Biochemist: The target is a Lar family restriction alleviation protein from Photorhabdus, or possibly one domain of it, and the binder is a nanobody.

Target sequence: MKDELNLPCECGGTAVLCWSLWGDKYSYRHKCVRCQDESISYDTPEESASAWMKRMSEAIENHFKTQ

Starting nanobody: QVQLQESGGGLVMTGGSLRLSCAVSGRILSNMIMAWFRQAPGKEREFVSGMFWGGGVSYSADSVKDRFTISRDKTKNTVYLQMNSLKPEDTAVYYCAALSLGGSGTRTLRDIIAYWGQGTQVTVSS

A model of the two together, with the target as the first chain:
Amino acid sequence: MKDELNLPCECGGTAVLCWSLWGDKYSYRHKCVRCQDESISYDTPEESASAWMKRMSEAIENHFKTQ
Amino acid sequence: QVQLQESGGGLVMTGGSLRLSCAVSGRILSNMIMAWFRQAPGKEREFVSGMFWGGGVSYSADSVKDRFTISRDKTKNTVYLQMNSLKPEDTAVYYCAALSLGGSGTRTLRDIIAYWGQGTQVTVSS
Repeated sequence: MKDELNLPCECGGTAVLCWSLWGDKYSYRHKCVRCQDESISYDTPEESASAWMKRMSEAIENHFKTQ
Repeated sequence: QVQLQESGGGLVMTGGSLRLSCAVSGRILSNMIMAWFRQAPGKEREFVSGMFWGGGVSYSADSVKDRFTISRDKTKNTVYLQMNSLKPEDTAVYYCAALSLGGSGTRTLRDIIAYWGQGTQVTVSS
């Protein structure tokens, strides 16, 4: 997978795109290589990336609200 | 460490565009998140847009996602925020930030090491 789909993780590590094949249909998710946190599966890599980054953005924003 | 300087702010009419720049000096690691935040008078600082320094996917707050685009130029060590279709509610001081997520390896965000610029004012008039 291209480096364009690597995403930050709340743990400080990097989440990578993973996929599974079920018959002739792929599903996609992100998994952090450091802490092993793993998302649910999505129909496209872009949906997986978007969901992961939404979670990351919310965590970062909350961090600065509680400072 | 890392020093950040924003530029490109100013006064613009509703519907207009501006491009903010953030000059970065010091050592930036590819696993850092480059981000823009903004703060309007009397309001809390809020996230605008972010991306990995090393590349990859960017994310913008819902309120700006169709109008603002973050990018960076590794050759010039510069981060940009392209702001289109500006509205009066976009009026704020915009801050560039470099974020290192100082994690313990757990799934919970514990610490962020953040470097901040001094801010650039964007004012959108009717």

What does the site look like?

Structural biologist: It spans the target's loops and strands from Glu4 to Gly12, its Arg34 to Asp37 loop, and a helical face from Ala49 to Phe64. Numbering is sequential along each chain, without an antibody scheme. All structures and binding outcomes here are predictions, with no measurements behind them.

Biochemist: Is a design with F52Y in CDR2 and S104G, D111N and I112L in CDR3 predicted to bind better than the start?

Structural biologist: No, it is predicted to be comparable. Neither has a reliable placement on the target, so there are no contacts to compare.

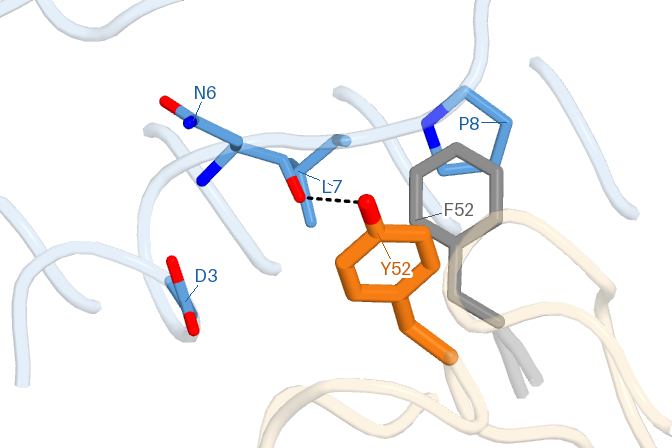
F52Y near target Asn6, Leu7 and Pro8, with the old side chain gray, the new one orange and target residues blue. In every panel, a dashed line is a polar contact in that particular model; the discussion ignores those that don't recur across predictions.

Biochemist: How would the start fare with L101Q and G105V in CDR3?

Structural biologist: Likely worse. The swaps make one position polar and probably stiffen another, but the placement stays too uncertain to explain the drop.

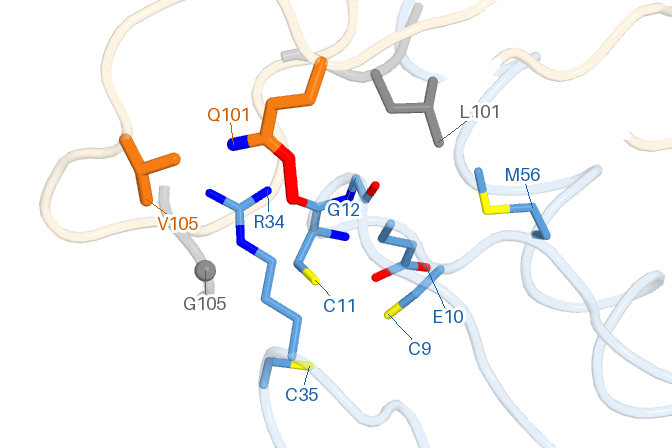
L101Q and G105V near target Cys9, Glu10, Cys11 and Arg34.

Biochemist: Characterise the outcome of G56V and V57L in CDR2.

Structural biologist: Predicted binding is about unchanged. The extra hydrophobic bulk brings no defined binding mode, and the start remains the best design so far.

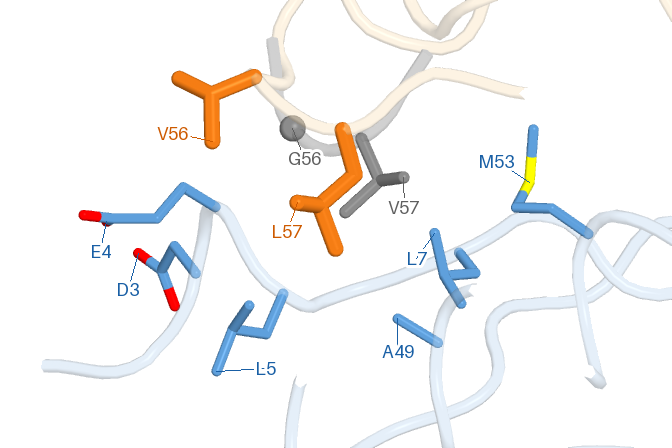
G56V and V57L near target Glu4, Leu7, Ala49 and Met53.

Biochemist: Does G55N in CDR2, with G103E and R110K in CDR3, gain or lose affinity?

Structural biologist: It gains predicted affinity, and a defined complex appears. Binder Asn55 hydrogen-bonds to the backbone of target Glu4 and Asn6, while binder Glu103 forms a salt bridge with target Arg34. Binder Lys110 only grazes target Glu10 and His63. Polar anchors replacing glycines may fix the orientation, though no swap is isolated. All three carry forward.

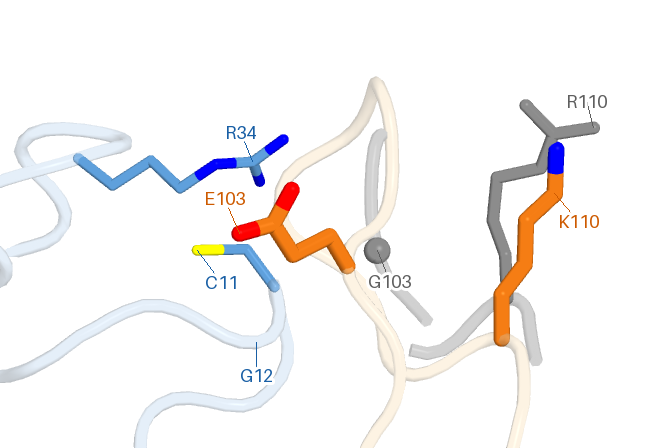
G103E and R110K, with target Cys11, Gly12 and Arg34.

Biochemist: Which way does binding move if we add F52Y alone?

Structural biologist: Upward, by prediction, making this the best design so far. Either ring lies against target Asn6, Leu7 and Pro8, so the contacts do not explain the benefit of the added hydroxyl.

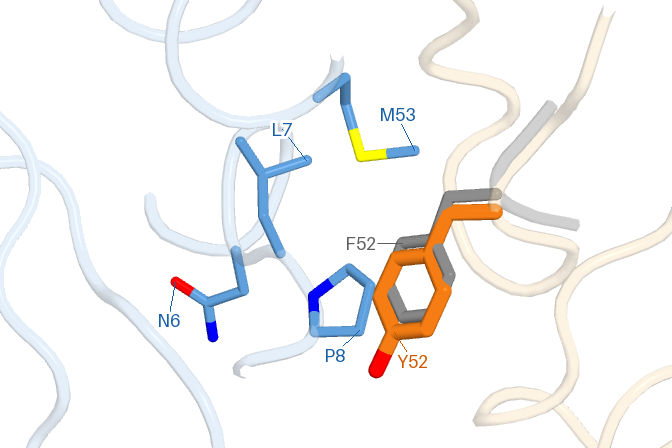
F52Y beside target Asn6, Leu7, Pro8 and Met53.

Biochemist: Is a design adding N55T, S104G and L109F predicted to be better?

Structural biologist: No, it is predicted to be far worse. Binder Thr55 keeps the hydrogen bond to target Asn6 but not to Glu4. Binder Gly104 loses the backbone hydrogen bonds that serine makes with target Cys11 and Arg34, perhaps through added flexibility. Binder Leu109 nestles against target Glu10, Ala59, Ile60 and His63, whereas phenylalanine keeps only Glu10. Any of these losses could matter.

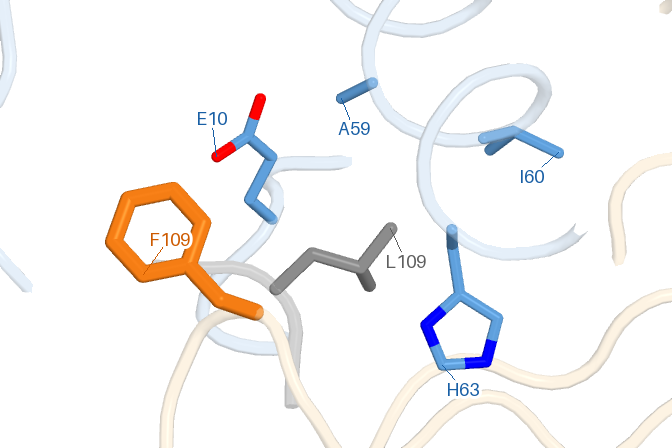
L109F near target Glu10, Ala59, Ile60 and His63.

Biochemist: How would L109K with D111E fare against the best design so far?

Structural biologist: Likely worse. Binder Lys109 gives up leucine's helix contacts and merely brushes target Glu10 despite their opposite charges, suggesting that nonpolar fit matters more here. Binder Glu111 loses aspartate's faint contact with target His63, and the salt bridge to target Arg34 also goes.

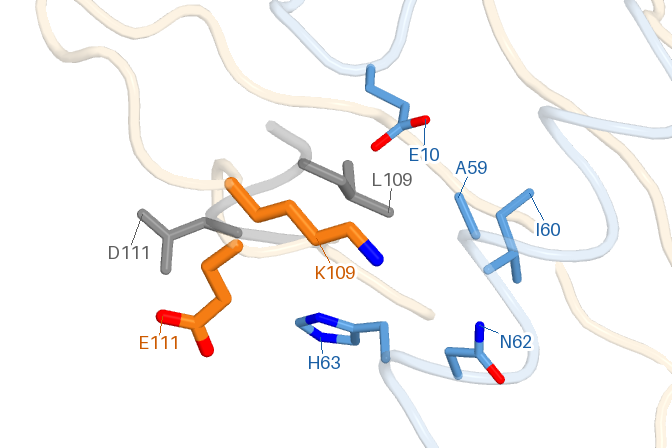
L109K and D111E near target Glu10, Ala59, Ile60 and His63.

Biochemist: What is the outcome of Y52F, E103G and I112M?

Structural biologist: Predicted binding is severely impaired, with no trustworthy placement left. The design undoes the helpful tyrosine, removes the charge partner of target Arg34, and replaces binder Ile112, which rests on target Ile60, His63 and Phe64. The blame cannot be divided.

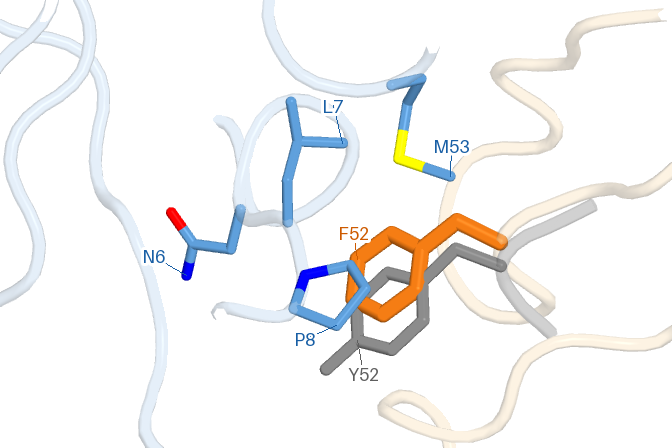
Y52F with target Asn6, Leu7, Pro8 and Met53.

Biochemist: Do Y52A and T106S together gain or lose affinity?

Structural biologist: They gain in the prediction, and both carry forward. Binder Ala52 keeps target Pro8 and trades Asn6 and Leu7 for Met53. Binder Ile33 now reaches target Met53 and Ile60, and binder Val57 reaches target Ala49, although polar links to target Lys54 disappear. Removing the ring may let these hydrophobic surfaces close together. Binder Ser106 loses threonine's marginal contact with target Cys11, and its share is unknown.

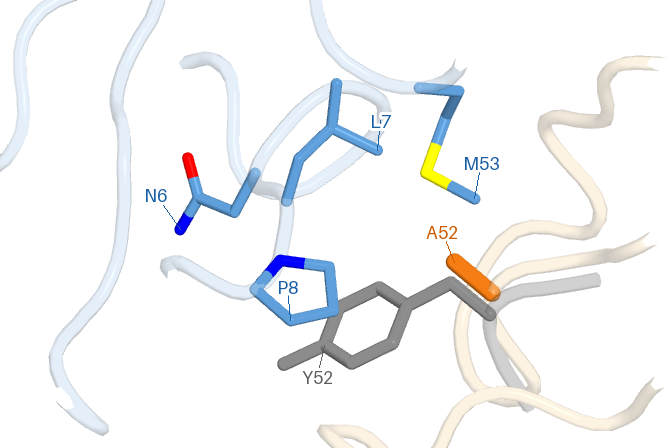
Y52A next to target Asn6, Leu7, Pro8 and Met53.

Biochemist: In which direction does I112N move binding?

Structural biologist: Sharply downward, in the model. Isoleucine covers target Ile60 and His63, while asparagine hardly reaches His63. Binder Leu99 also lets go of target Phe64, and binder Leu101 of target Ile60. A polar amide probably disrupts this hydrophobic cluster.

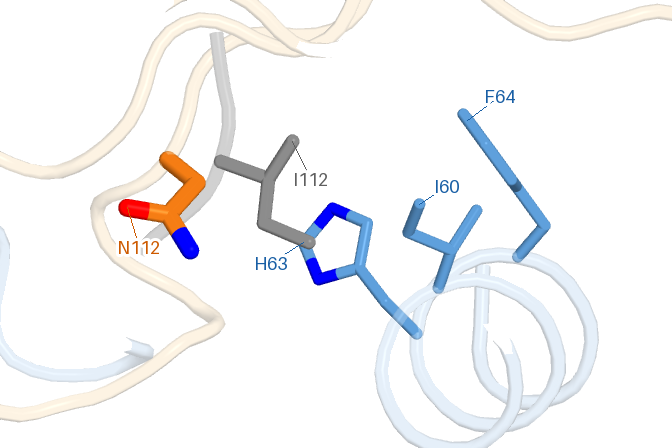
I112N facing target Ile60, His63 and Phe64.

Biochemist: Is Y59S, L99I, L101G and T108S predicted to give a better binder?

Structural biologist: No, a worse one is predicted. Binder Ser59 keeps target Met53 and Lys54 but loses Ser57, and binder Ile99 preserves leucine's contacts with target Ile60 and Phe64. Binder Gly101 abandons target Cys9, Glu10 and Ile60, a plausible cost that binder Ser108's new contact with target Cys11 may not repay.

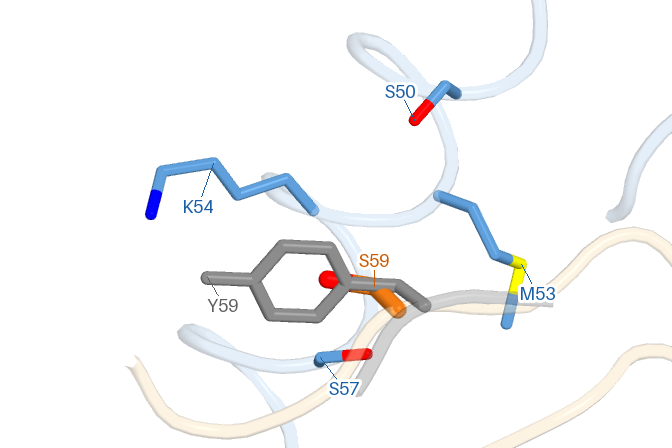
Y59S near target Ser50, Met53, Lys54 and Ser57.

Biochemist: How would I113L alone fare?

Structural biologist: Likely on par with the best design so far, which stays. Neither side chain makes lasting contact with the target.

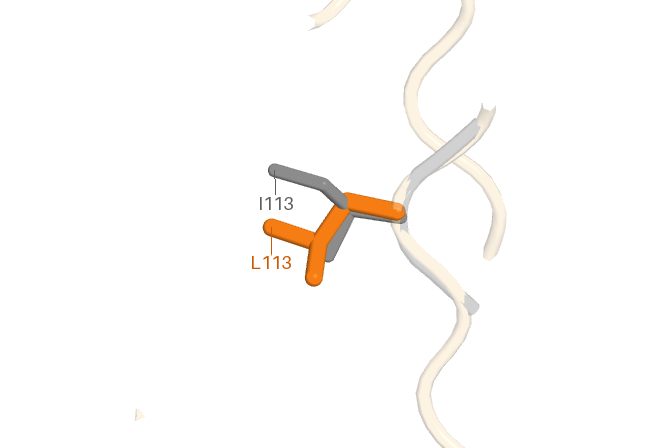
I113L, with no target residue close enough to be drawn.

Biochemist: Characterise a design with Y59L, L99P and L101Y.

Structural biologist: Predicted binding is greatly impaired, and the placement becomes unreliable. All three replaced residues touch the target's helix. Proline may distort the base of CDR3, and tyrosine may crowd the space by target Cys9 and Ile60, but these are guesses.

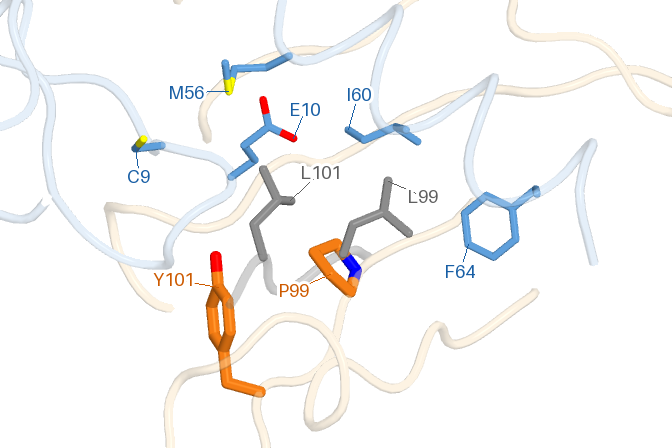
L99P and L101Y laid onto the earlier design's pose, near target Cys9, Glu10, Ile60 and Phe64.

Biochemist: Does Y59W by itself gain or lose affinity?

Structural biologist: It loses a great deal of predicted affinity. Tyrosine lies along target Met53, Lys54 and Ser57. Tryptophan keeps Met53 and hydrogen-bonds to Ser57 but leaves Lys54, and binder Leu101 slips off target Cys9. The larger ring may shift the binder, though with CDR3 gaining other contacts, the size of the drop is unexplained.

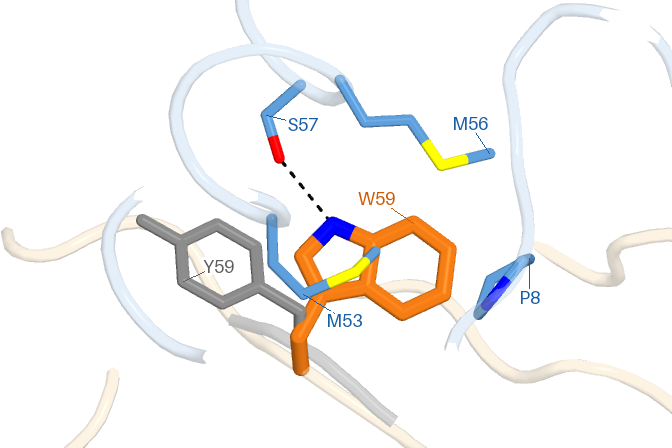
Y59W with the old binder laid onto the new pose, near target Pro8, Met53, Met56 and Ser57.

Biochemist: Which way does binding go with Y59Q, G105S, I112L and I113L?

Structural biologist: Upward in the prediction, and all four carry forward. Binder Gln59 keeps target Met53 and Lys54, and binder Asp62 regains a salt bridge with that lysine. Binder Leu112 stays in the hydrophobic cluster, exchanging target Ile60 for Phe64. Binder Ser105 and Leu113 make no stable target contact. A slimmer residue at 59 may help, but serine has the same partners in a design that falls behind, so the credit is uncertain.

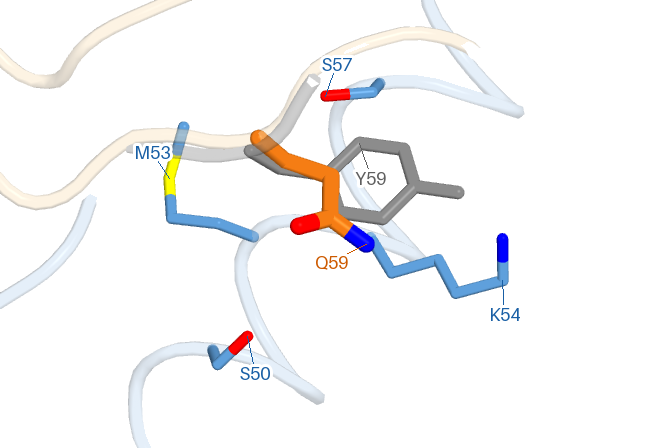
Y59Q alongside target Ser50, Met53, Lys54 and Ser57.

Biochemist: Is adding A52K, G102Q and T108S predicted to improve binding?

Structural biologist: No, it is predicted to be much worse. Binder Ala52 by now only skims the target. Lysine lies against target Asn6, Leu7 and Pro8 and hydrogen-bonds to the Asn6 backbone, yet binder Ile33 loses target Met56 and Ile60, and binder Val57 loses target Ala49. The long chain may prop these surfaces apart. Binder positions 102 and 108 remain marginal.

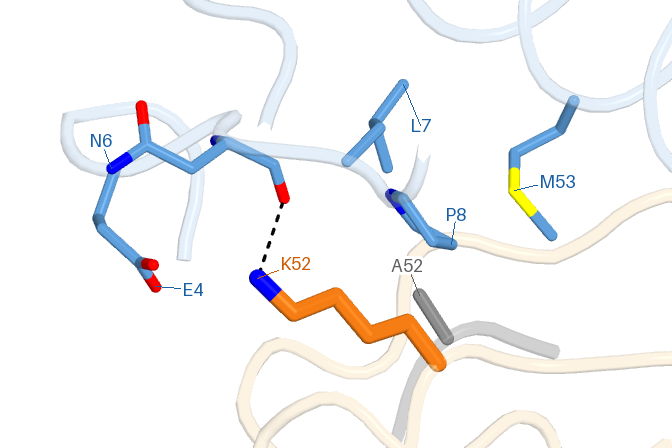
A52K near target Glu4, Asn6, Leu7, Pro8 and Met53.

Biochemist: How would E103S, S104G and R107Y fare?

Structural biologist: Likely worse than the best design so far. Binder Ser103 loses the salt bridge to target Arg34, and binder Gly104 the backbone bonds to target Cys11 and Arg34. Binder Tyr107 leans on target Arg34 but gives up arginine's hydrogen bond to the target Cys35 backbone and its contact with Asp37. Together, these probably loosen CDR3's grip.

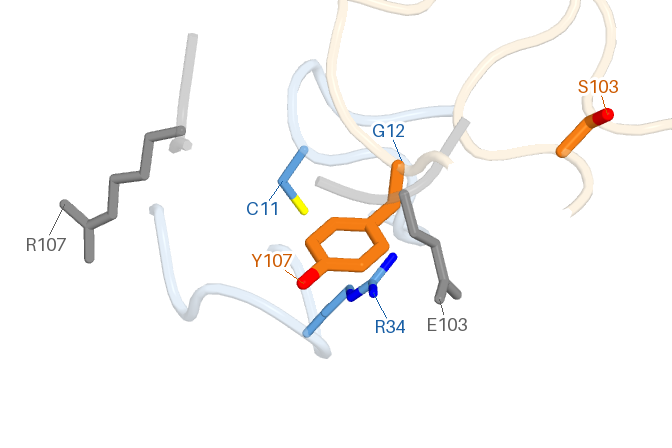
E103S and R107Y with the old binder laid onto the new pose, near target Cys11, Gly12 and Arg34.

Biochemist: Which design comes out best overall?

Structural biologist: The one carrying F52A, G55N, Y59Q, G103E, G105S, T106S, R110K, I112L and I113L. It is predicted to bind far better than the start, with a confidently modelled interface.

Final sequence: QVQLQESGGGLVMTGGSLRLSCAVSGRILSNMIMAWFRQAPGKEREFVSGMAWGNGVSQSADSVKDRFTISRDKTKNTVYLQMNSLKPEDTAVYYCAALSLGESSSRTLKDLLAYWGQGTQVTVSS

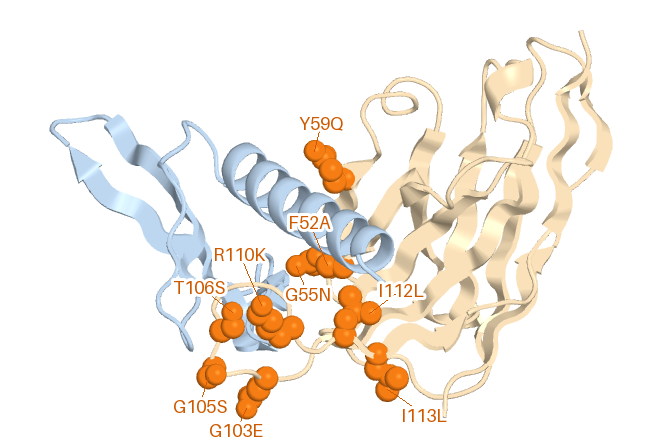
The final complex, with the target pale blue, the binder pale orange and side chains that differ from the start as orange spheres.

Biochemist: So what does this target want from a binder?

Structural biologist: The predictions favor hydrophobic cover for its helix. Binder Ile33, Val57, Leu99, Leu109 and Leu112 supply it from target Ala49 to Phe64, helped by framework Phe37, Phe47 and Trp116. They also favor polar anchors around that core: binder Asn55 on the backbone of target Glu4 and Asn6, binder Glu103 and Ser104 at target Arg34 and Cys11, binder Arg107 at target Cys35, and binder Asp62 at target Lys54.

The best design has a small residue at binder position 52 and a slender polar one at 59. The clearest things to avoid are asparagine at 112 and tryptophan at 59. Lysine at 52, lysine or phenylalanine at 109, and stripping the side chains from 101, 103 or 104 also look unfavorable, though that evidence comes only from combined swaps.